NEDD8 is a small ubiquitin-like protein that cells attach to cullins to regulate protein turnover. The site considered here spans one face of its beta sheet, the neighboring loops and the C-terminal tail, and the binder is a nanobody.

NEDD8 sequence: MLIKVKTLTGKEIELDIESGDKVERIKEKVEEKEGIPPAQQRLIFAGKQMNEDKTAADYKVVGGSVLHLVLALRGGC

Starting nanobody: QVQLVETGGGLVQAGGSLRLSCAASGNIFHIEEMGWYRQAPGKQRELVAAIDDGGYTKYADSVQGRFTISRDNAKNAVYLQMNSLTPEDTAVYFCNALYQTSGDKDDLGLYWGQGTQVTVSS

A model of the two together, with the target as the first chain:
């Protein structure tokens, strides 16, 4: 299913994911496209910060969903 | 319901200074991060400065040494002191905040203000 990841600067990243994919895997796909290490990524959907050990289905992510990407301010500290 | 209100924008001559303020109001449990972004006509929005709940700050290279971000946790407010302004700083400046909406740290919202215009004339 196709989803979008939107940054604070308004950049949109399109990802093809499975509902069973862990959030950790989603962060890896963002890294593949943008070079941002998963440890620096915070994904927010529907008022929840997404936990890496849970799946897209656990957060009810569907095709056309928009996830918000916030980068850790402290650069991986 | 949460709101962010920006103030302090306006018209200033090159070399001048402005101080932007952003206050958050509403049902807020804790603010993790506040920041300032700007968007000039025809350009993508860019980070200007951000500050977290531990006082760590980040600045865009183009404003480093000229702009200072600060935070008043008691007022849920963030400030941007802008010195040595140039016409290239002309933009709409947006405040944002990353908030906990409850005692569960995973209950997290991202909110934007409406923006305040800053115009720097030569």
């Amino acid at each position: 299913m196709l989803i979008k990841v939107k940054t604070l600067t308004g950049k949109e990243i399109e990802l093809d994911i499975e509902s069973g994919d862990k959030v950790e895997r989603i962060k890896e796909k963002v890294e593949e496209k943008e070079g941002i290490p998963p440890a620096q990524q915070r994904l927010i959907f529907a008022g929840k910060q997404m936990n890496e050990d849970k799946t897209a289905a656990d957060y009810k992510v569907v095709g056309g969903s928009v996830l918000h990407l916030v980068l850790a301010l402290r650069g991986g500290c | 319901q949460v709101q962010l209100v920006e103030t302090g924008g306006g018209l200033v001559q090159a070399g001048g200074s402005l101080r932007l303020s952003c206050a958050a109001s509403g049902n807020i449990f804790h603010i993790e991060e506040m920041g300032w972004y700007r968007q000039a006509p025809g350009k993508q929005r860019e980070l200007v400065a951000a500050i977290d709940d531990g006082g760590y700050t980040k600045y865009a290279d183009s404003v480093q040494g000229r702009f200072t971000i600060s935070r008043d946790n008691a007022k849920n407010a963030v400030y941007l002191q802008m010195n040595s302004l140039t016409p290239e700083d002309t933009a709409v400046y947006f405040c944002n905040a990353l908030y906990q909406t409850s005692g569960d740290k995973d209950d997290l919202g991202l909110y934007w203000g409406q923006g305040t215009q800053v115009t720097v004339s030569s």

All structures and binding effects below are predicted by computation; none has been measured. Residues are numbered sequentially along each chain, not by an antibody scheme. Each candidate mutates the best nanobody so far, called the baseline, and is compared with it.

What does L108Y do? In the nanobody's CDR3 loop, L108 rests against target I44 and Q49 and shares a backbone hydrogen bond with target G47.

Result: The mutation is computed to be unfavorable. Tyrosine keeps those contacts and adds a hydrogen bond to target R42, so the contacts don't explain the setback. A rigid ring may fit poorly here.

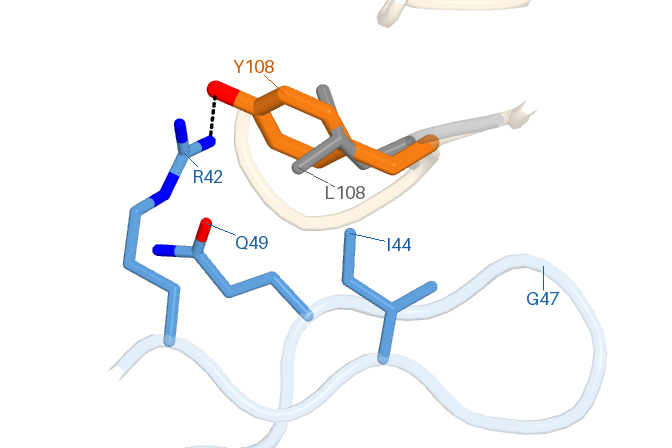
L108Y beside target R42, I44, G47 and Q49, with the old side chain gray, the new one orange and target residues blue. Here and below, any dashes link polar atoms that lie close in one sampled model; the text counts only contacts that most of the models share.

How about L98M+L110S, both in CDR3? L98 only grazes target R42, I44 and V70, while L110 leans on target L8.

Result: The pair is computed to be unfavorable. M98 settles against target V70, but S110 hardly reaches target L8. Losing that hydrophobic contact may outweigh the gain.

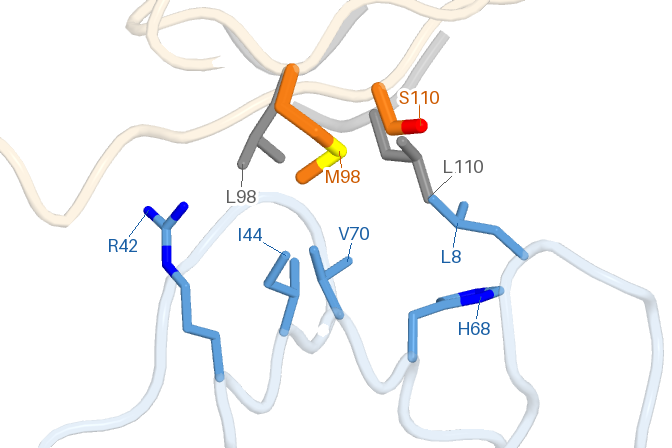
L98M+L110S with target L8, R42, I44, H68 and V70.

What happens with I51M+D52S in CDR2? I51 brushes L73 on NEDD8's tail, while D52 lies against that leucine and forms a salt bridge with target R74.

Result: This change is computed to be unfavorable. The leucine contacts persist, but neutral serine cannot keep the salt bridge. That is a plausible cause, though neither mutation is tested alone.

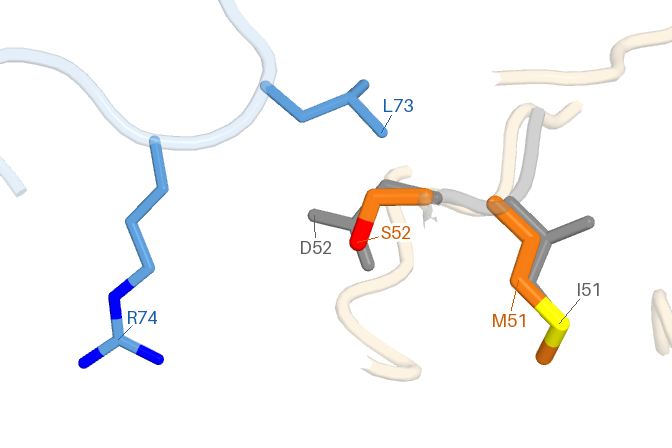
I51M+D52S next to target L73 and R74.

What about E33I? In CDR1, E33 makes only glancing contact with target L73.

Result: Computed to be favorable, E33I enters the baseline. Isoleucine nestles against target L73, probably a better partner for that oily side chain than a charged glutamate. Elsewhere, nanobody D106 gains a hydrogen bond to target Q49, and nanobody L110 gains contact with target V70.

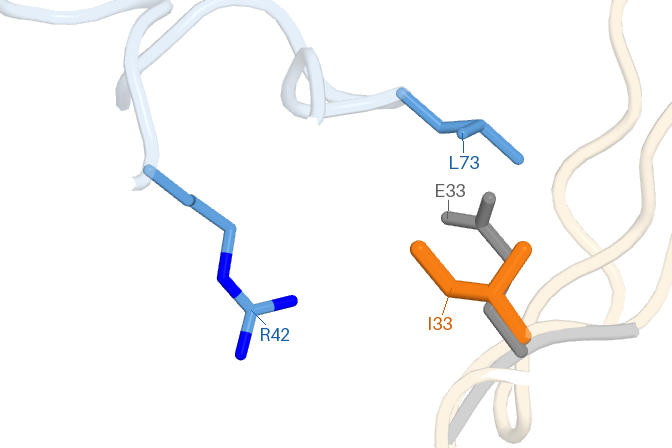
E33I with target R42 and L73.

How does L110I fare? L110 currently sits against target L8, H68 and V70.

Result: The swap is computed to be roughly neutral, so the baseline stands. Isoleucine keeps target L8 and H68 and trades V70 for I44, suggesting that either isomer can cover this patch.

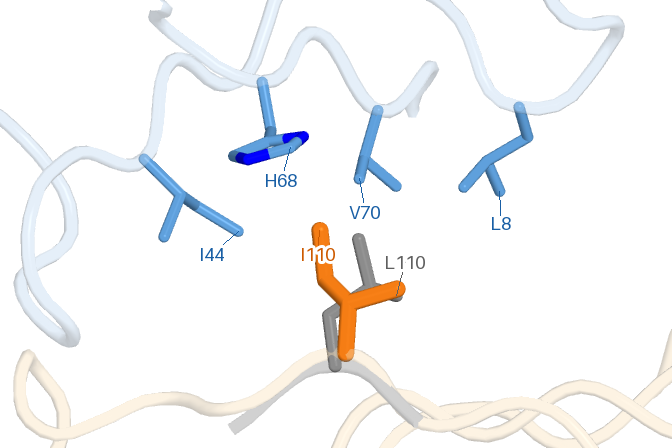
L110I among target L8, I44, H68 and V70.

And G54E+Y56W+L110I? In CDR2, G54 skims target R74 and Y56 lies along target L73 and R74. L110 still contacts target L8, H68 and V70.

Result: The trio is computed to be favorable and becomes the baseline. E54 forms a salt bridge with target R74 as nanobody D52 loses its own. W56 covers the same tail residues as tyrosine, and I110 meets target L8, I44 and H68. Since L110I alone is neutral, the CDR2 mutations probably supply the gain, in unknown shares.

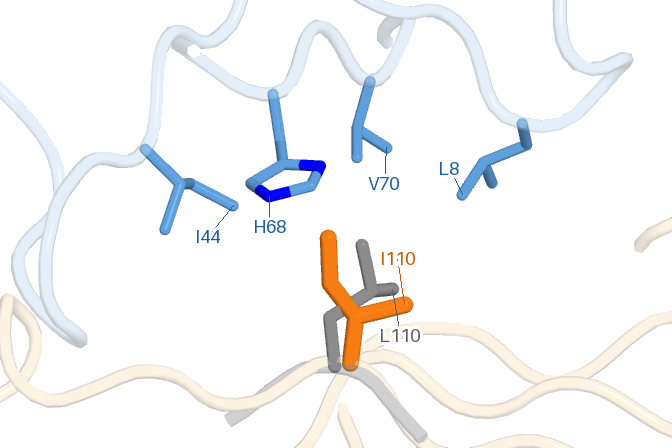
The L110I mutation of this candidate, with target L8, I44, H68 and V70.

What does N96D change? N96, at the base of CDR3, has just a faint contact with target L8.

Result: It is computed to be strongly unfavorable. D96 remains at the edge of target L8, but nanobody R45 loses its hydrogen bond to that residue's backbone, and nanobody I110 loses its packing against it. A charge beside this hydrophobic cluster may unsettle it.

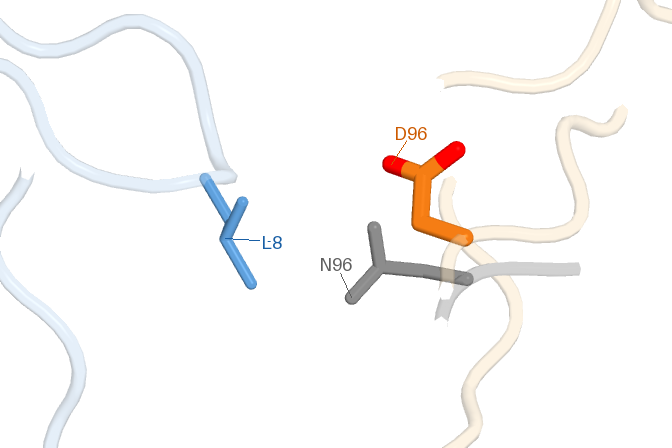
N96D near target L8.

What comes of L98P+D104Y+D106E in CDR3? L98 grazes target R42, I44 and V70, and D104 brushes target K48. D106 rests on target Q49 and hydrogen-bonds to it, including backbone to backbone.

Result: The combination is computed to be strongly unfavorable, and no reliable binding arrangement emerges. Proline may distort the loop, but there are no contacts to confirm this.

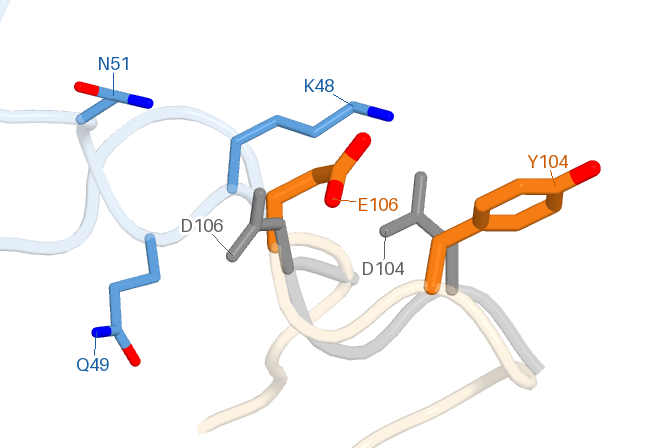
D104Y+D106E with target K48, Q49 and N51.

What if the mutation is I110T? I110 is in contact with target L8, I44 and H68.

Result: This single swap is computed to be strongly unfavorable. Threonine gives up those contacts and merely skims target V70. Although branched like isoleucine, it is probably too small and polar for the patch.

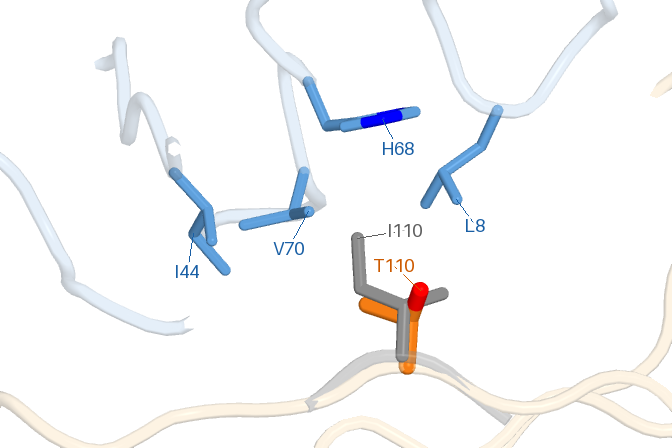
I110T amid target L8, I44, H68 and V70.

How does I51V+L108S+I110E compare? I51 lightly touches target L73, L108 contacts target I44, G47 and Q49, and I110 covers target L8, I44 and H68.

Result: The set is computed to be strongly unfavorable, and the nanobody cannot be placed with confidence. A likely reason is that two hydrophobic side chains around target I44 turn polar, one of them charged.

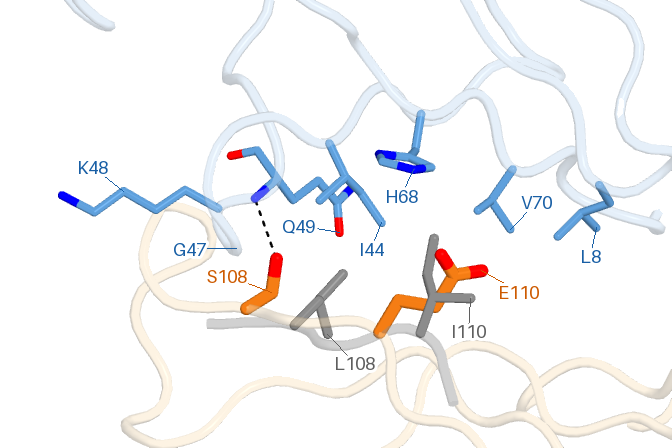
L108S+I110E with target residues including L8, I44, Q49 and H68.

What about D106E+L108F? D106 hydrogen-bonds to target Q49, while L108 lies against target I44 and Q49 and bonds to the backbone of target G47.

Result: Together they are computed to be strongly unfavorable. Both backbone bonds survive, E106 gains a salt bridge to target K54 and a hydrogen bond to target Y59, and F108 meets target R42 and I44. However, nanobody W56 loses its packing with target L73, as does nanobody D107 with target K48. The larger side chains may shift the overall fit.

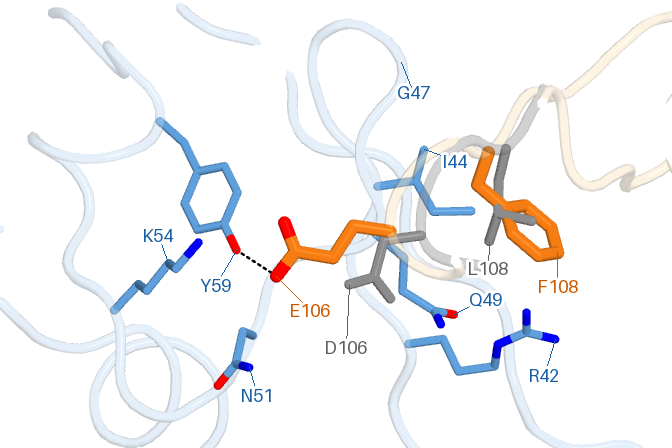
D106E+L108F with target residues including R42, I44, Q49, K54 and Y59.

What is the effect of E32Y+W56E? E32 in CDR1 forms a salt bridge with target R42, and W56 covers target L73 and R74.

Result: The effect is computed to be strongly unfavorable, with no trustworthy model of the complex. Removing both a charge partner and a broad aromatic surface could explain it.

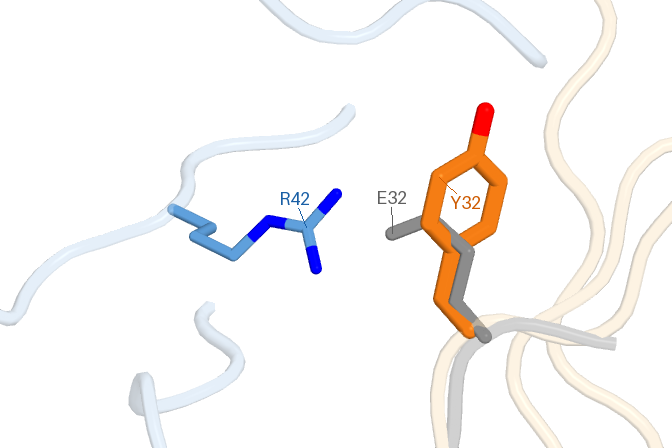
E32Y near target R42, with the variant laid onto the baseline's pose.

And W56N+L108Y? W56 rests on target L73 and R74, and L108 on target I44 and Q49.

Result: This pairing is computed to be strongly unfavorable. N56 scarcely reaches the tail. Y108 keeps leucine's contacts, but nanobody D106 loses some of its hold on target Q49. L108Y was already unfavorable in the starting design, and shrinking position 56 probably adds to the cost.

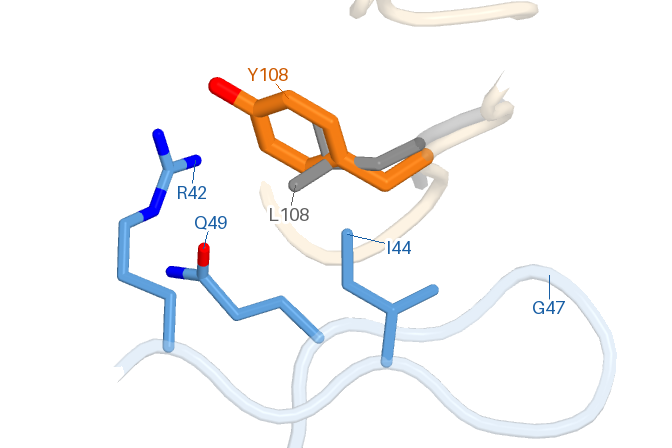
The L108Y mutation of this candidate, with target R42, I44, G47 and Q49.

Where does A50V+L98R lead? A50 in CDR2 sits against target L73, and L98 grazes target R42, I44 and V70.

Result: The candidate is computed to be strongly unfavorable. V50 keeps its contact, while R98 presses against target R42 and V70. That puts two positive charges close together, making repulsion a likely contributor.

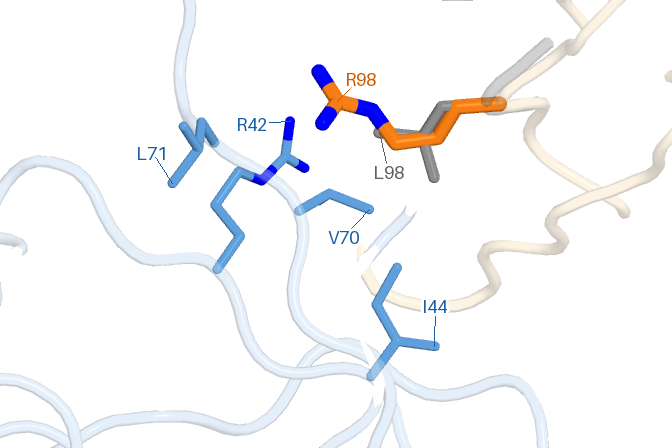
L98R with target R42, I44, V70 and L71.

What does L98F+G109A do? L98 makes only light contact with target R42, I44 and V70, and G109 in CDR3 has no consistent contact with NEDD8.

Result: The pair is computed to be favorable, and both mutations join the baseline. F98 fits against target R42, I44 and V70, while nanobody I110 shifts from target I44 to V70. The uncharged ring plausibly fills space that leucine leaves open. A109 makes no lasting target contact but might stiffen the loop, so the credit cannot be divided.

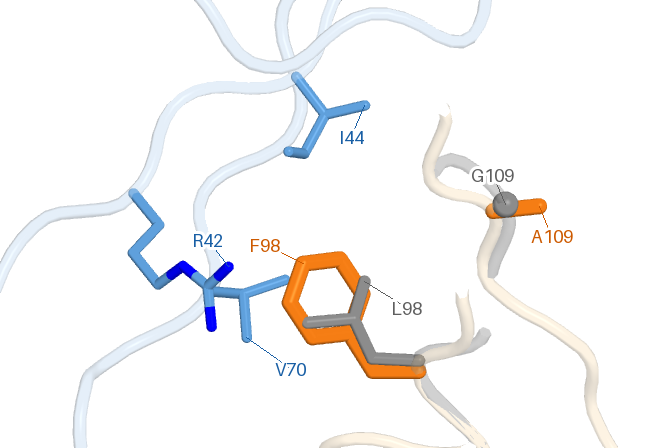
L98F+G109A with target R42, I44 and V70.

How does I110N fare? I110 now lies against target L8, H68 and V70.

Result: Asparagine is computed to be strongly unfavorable. It only brushes target L8, and nanobody L108 loses contact with target I44. As with threonine, a polar side chain seems ill suited to this surface.

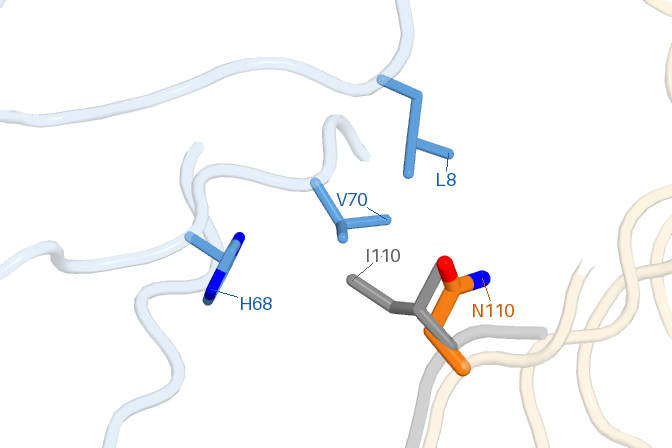
I110N beside target L8, H68 and V70.

What about I110G, at the same position facing target L8, H68 and V70?

Result: Computed to be strongly unfavorable, this candidate has no dependable bound structure. Glycine presumably leaves the patch uncovered and may loosen the loop.

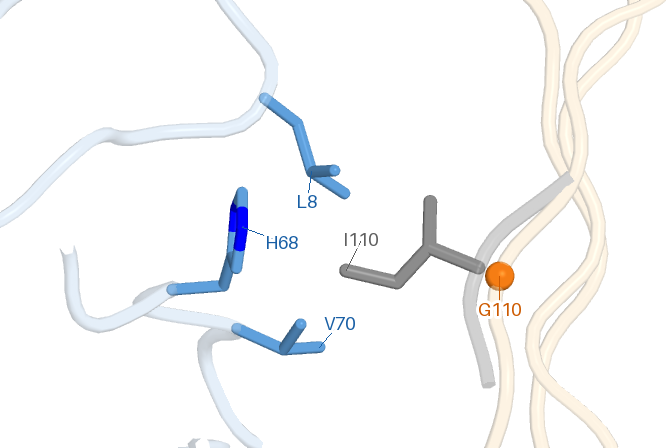
I110G laid onto the baseline's pose, with target L8, H68 and V70.

What happens with D107E+L108R? D107 in CDR3 lies against target K48 and forms a salt bridge with it, while L108 contacts target I44, G47 and Q49.

Result: The change is computed to be about neutral and is not carried forward. E107 preserves the salt bridge, and R108 keeps target G47 and Q49 but loses I44. Arginine's flexible chain may be easier to accommodate here than a ring.

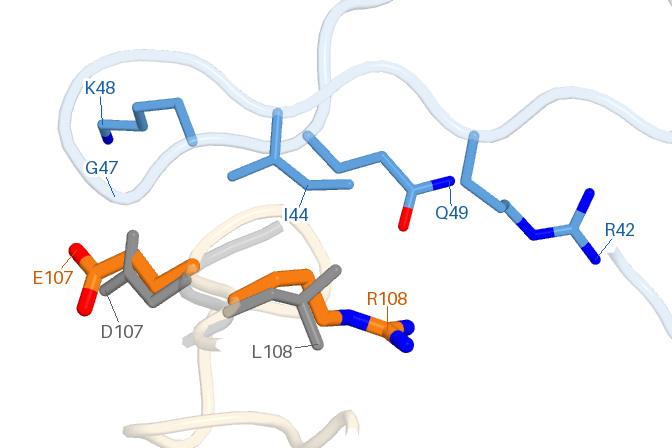
D107E+L108R with target R42, I44, G47, K48 and Q49.

The best design overall is E33I+G54E+Y56W+L98F+G109A+L110I. It is computed to be far more favorable than the start, with a confidently predicted interface.

Final nanobody: QVQLVETGGGLVQAGGSLRLSCAASGNIFHIEIMGWYRQAPGKQRELVAAIDDEGWTKYADSVQGRFTISRDNAKNAVYLQMNSLTPEDTAVYFCNAFYQTSGDKDDLAIYWGQGTQVTVSS

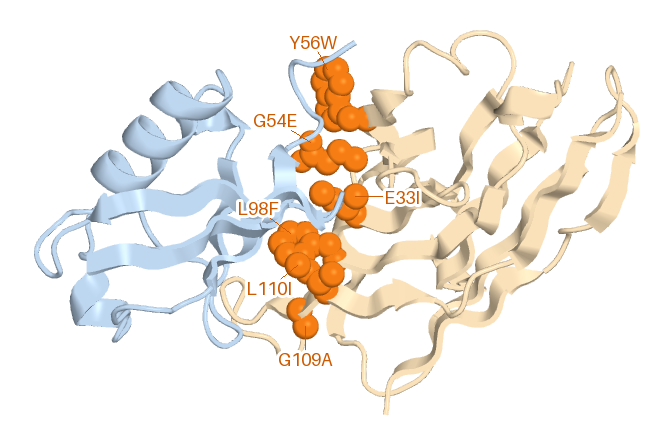
The final complex, with NEDD8 pale blue, the nanobody pale orange and side chains that differ from the start as orange spheres.

The predictions favor a binder that covers NEDD8's L8, I44 and V70 patch with hydrophobic side chains. Nanobody position 110 gives the clearest lesson: leucine or isoleucine serves, while threonine, asparagine and glycine each cost heavily. Phenylalanine at 98 is favored, at least alongside alanine at 109, and nanobody framework residues Y37 and W112 also cover target L8. At nanobody position 108, leucine is preferred to the aromatic rings tried, and the backbones of 106 and 108 pair with target Q49 and G47.

Along NEDD8's tail, the predictions favor nonpolar surface against L73, supplied by nanobody I33, A50 and W56. Acidic residues suit the basic rim, with nanobody E32 facing target R42, and nanobody D104 and D107 facing target K48. An acid near target R74 may help too, although that salt bridge is not among the final model's contacts.

The models argue against a negative charge at nanobody position 96 and, less certainly because the mutations come in combinations, against arginine or proline at 98 and smaller polar residues at 56.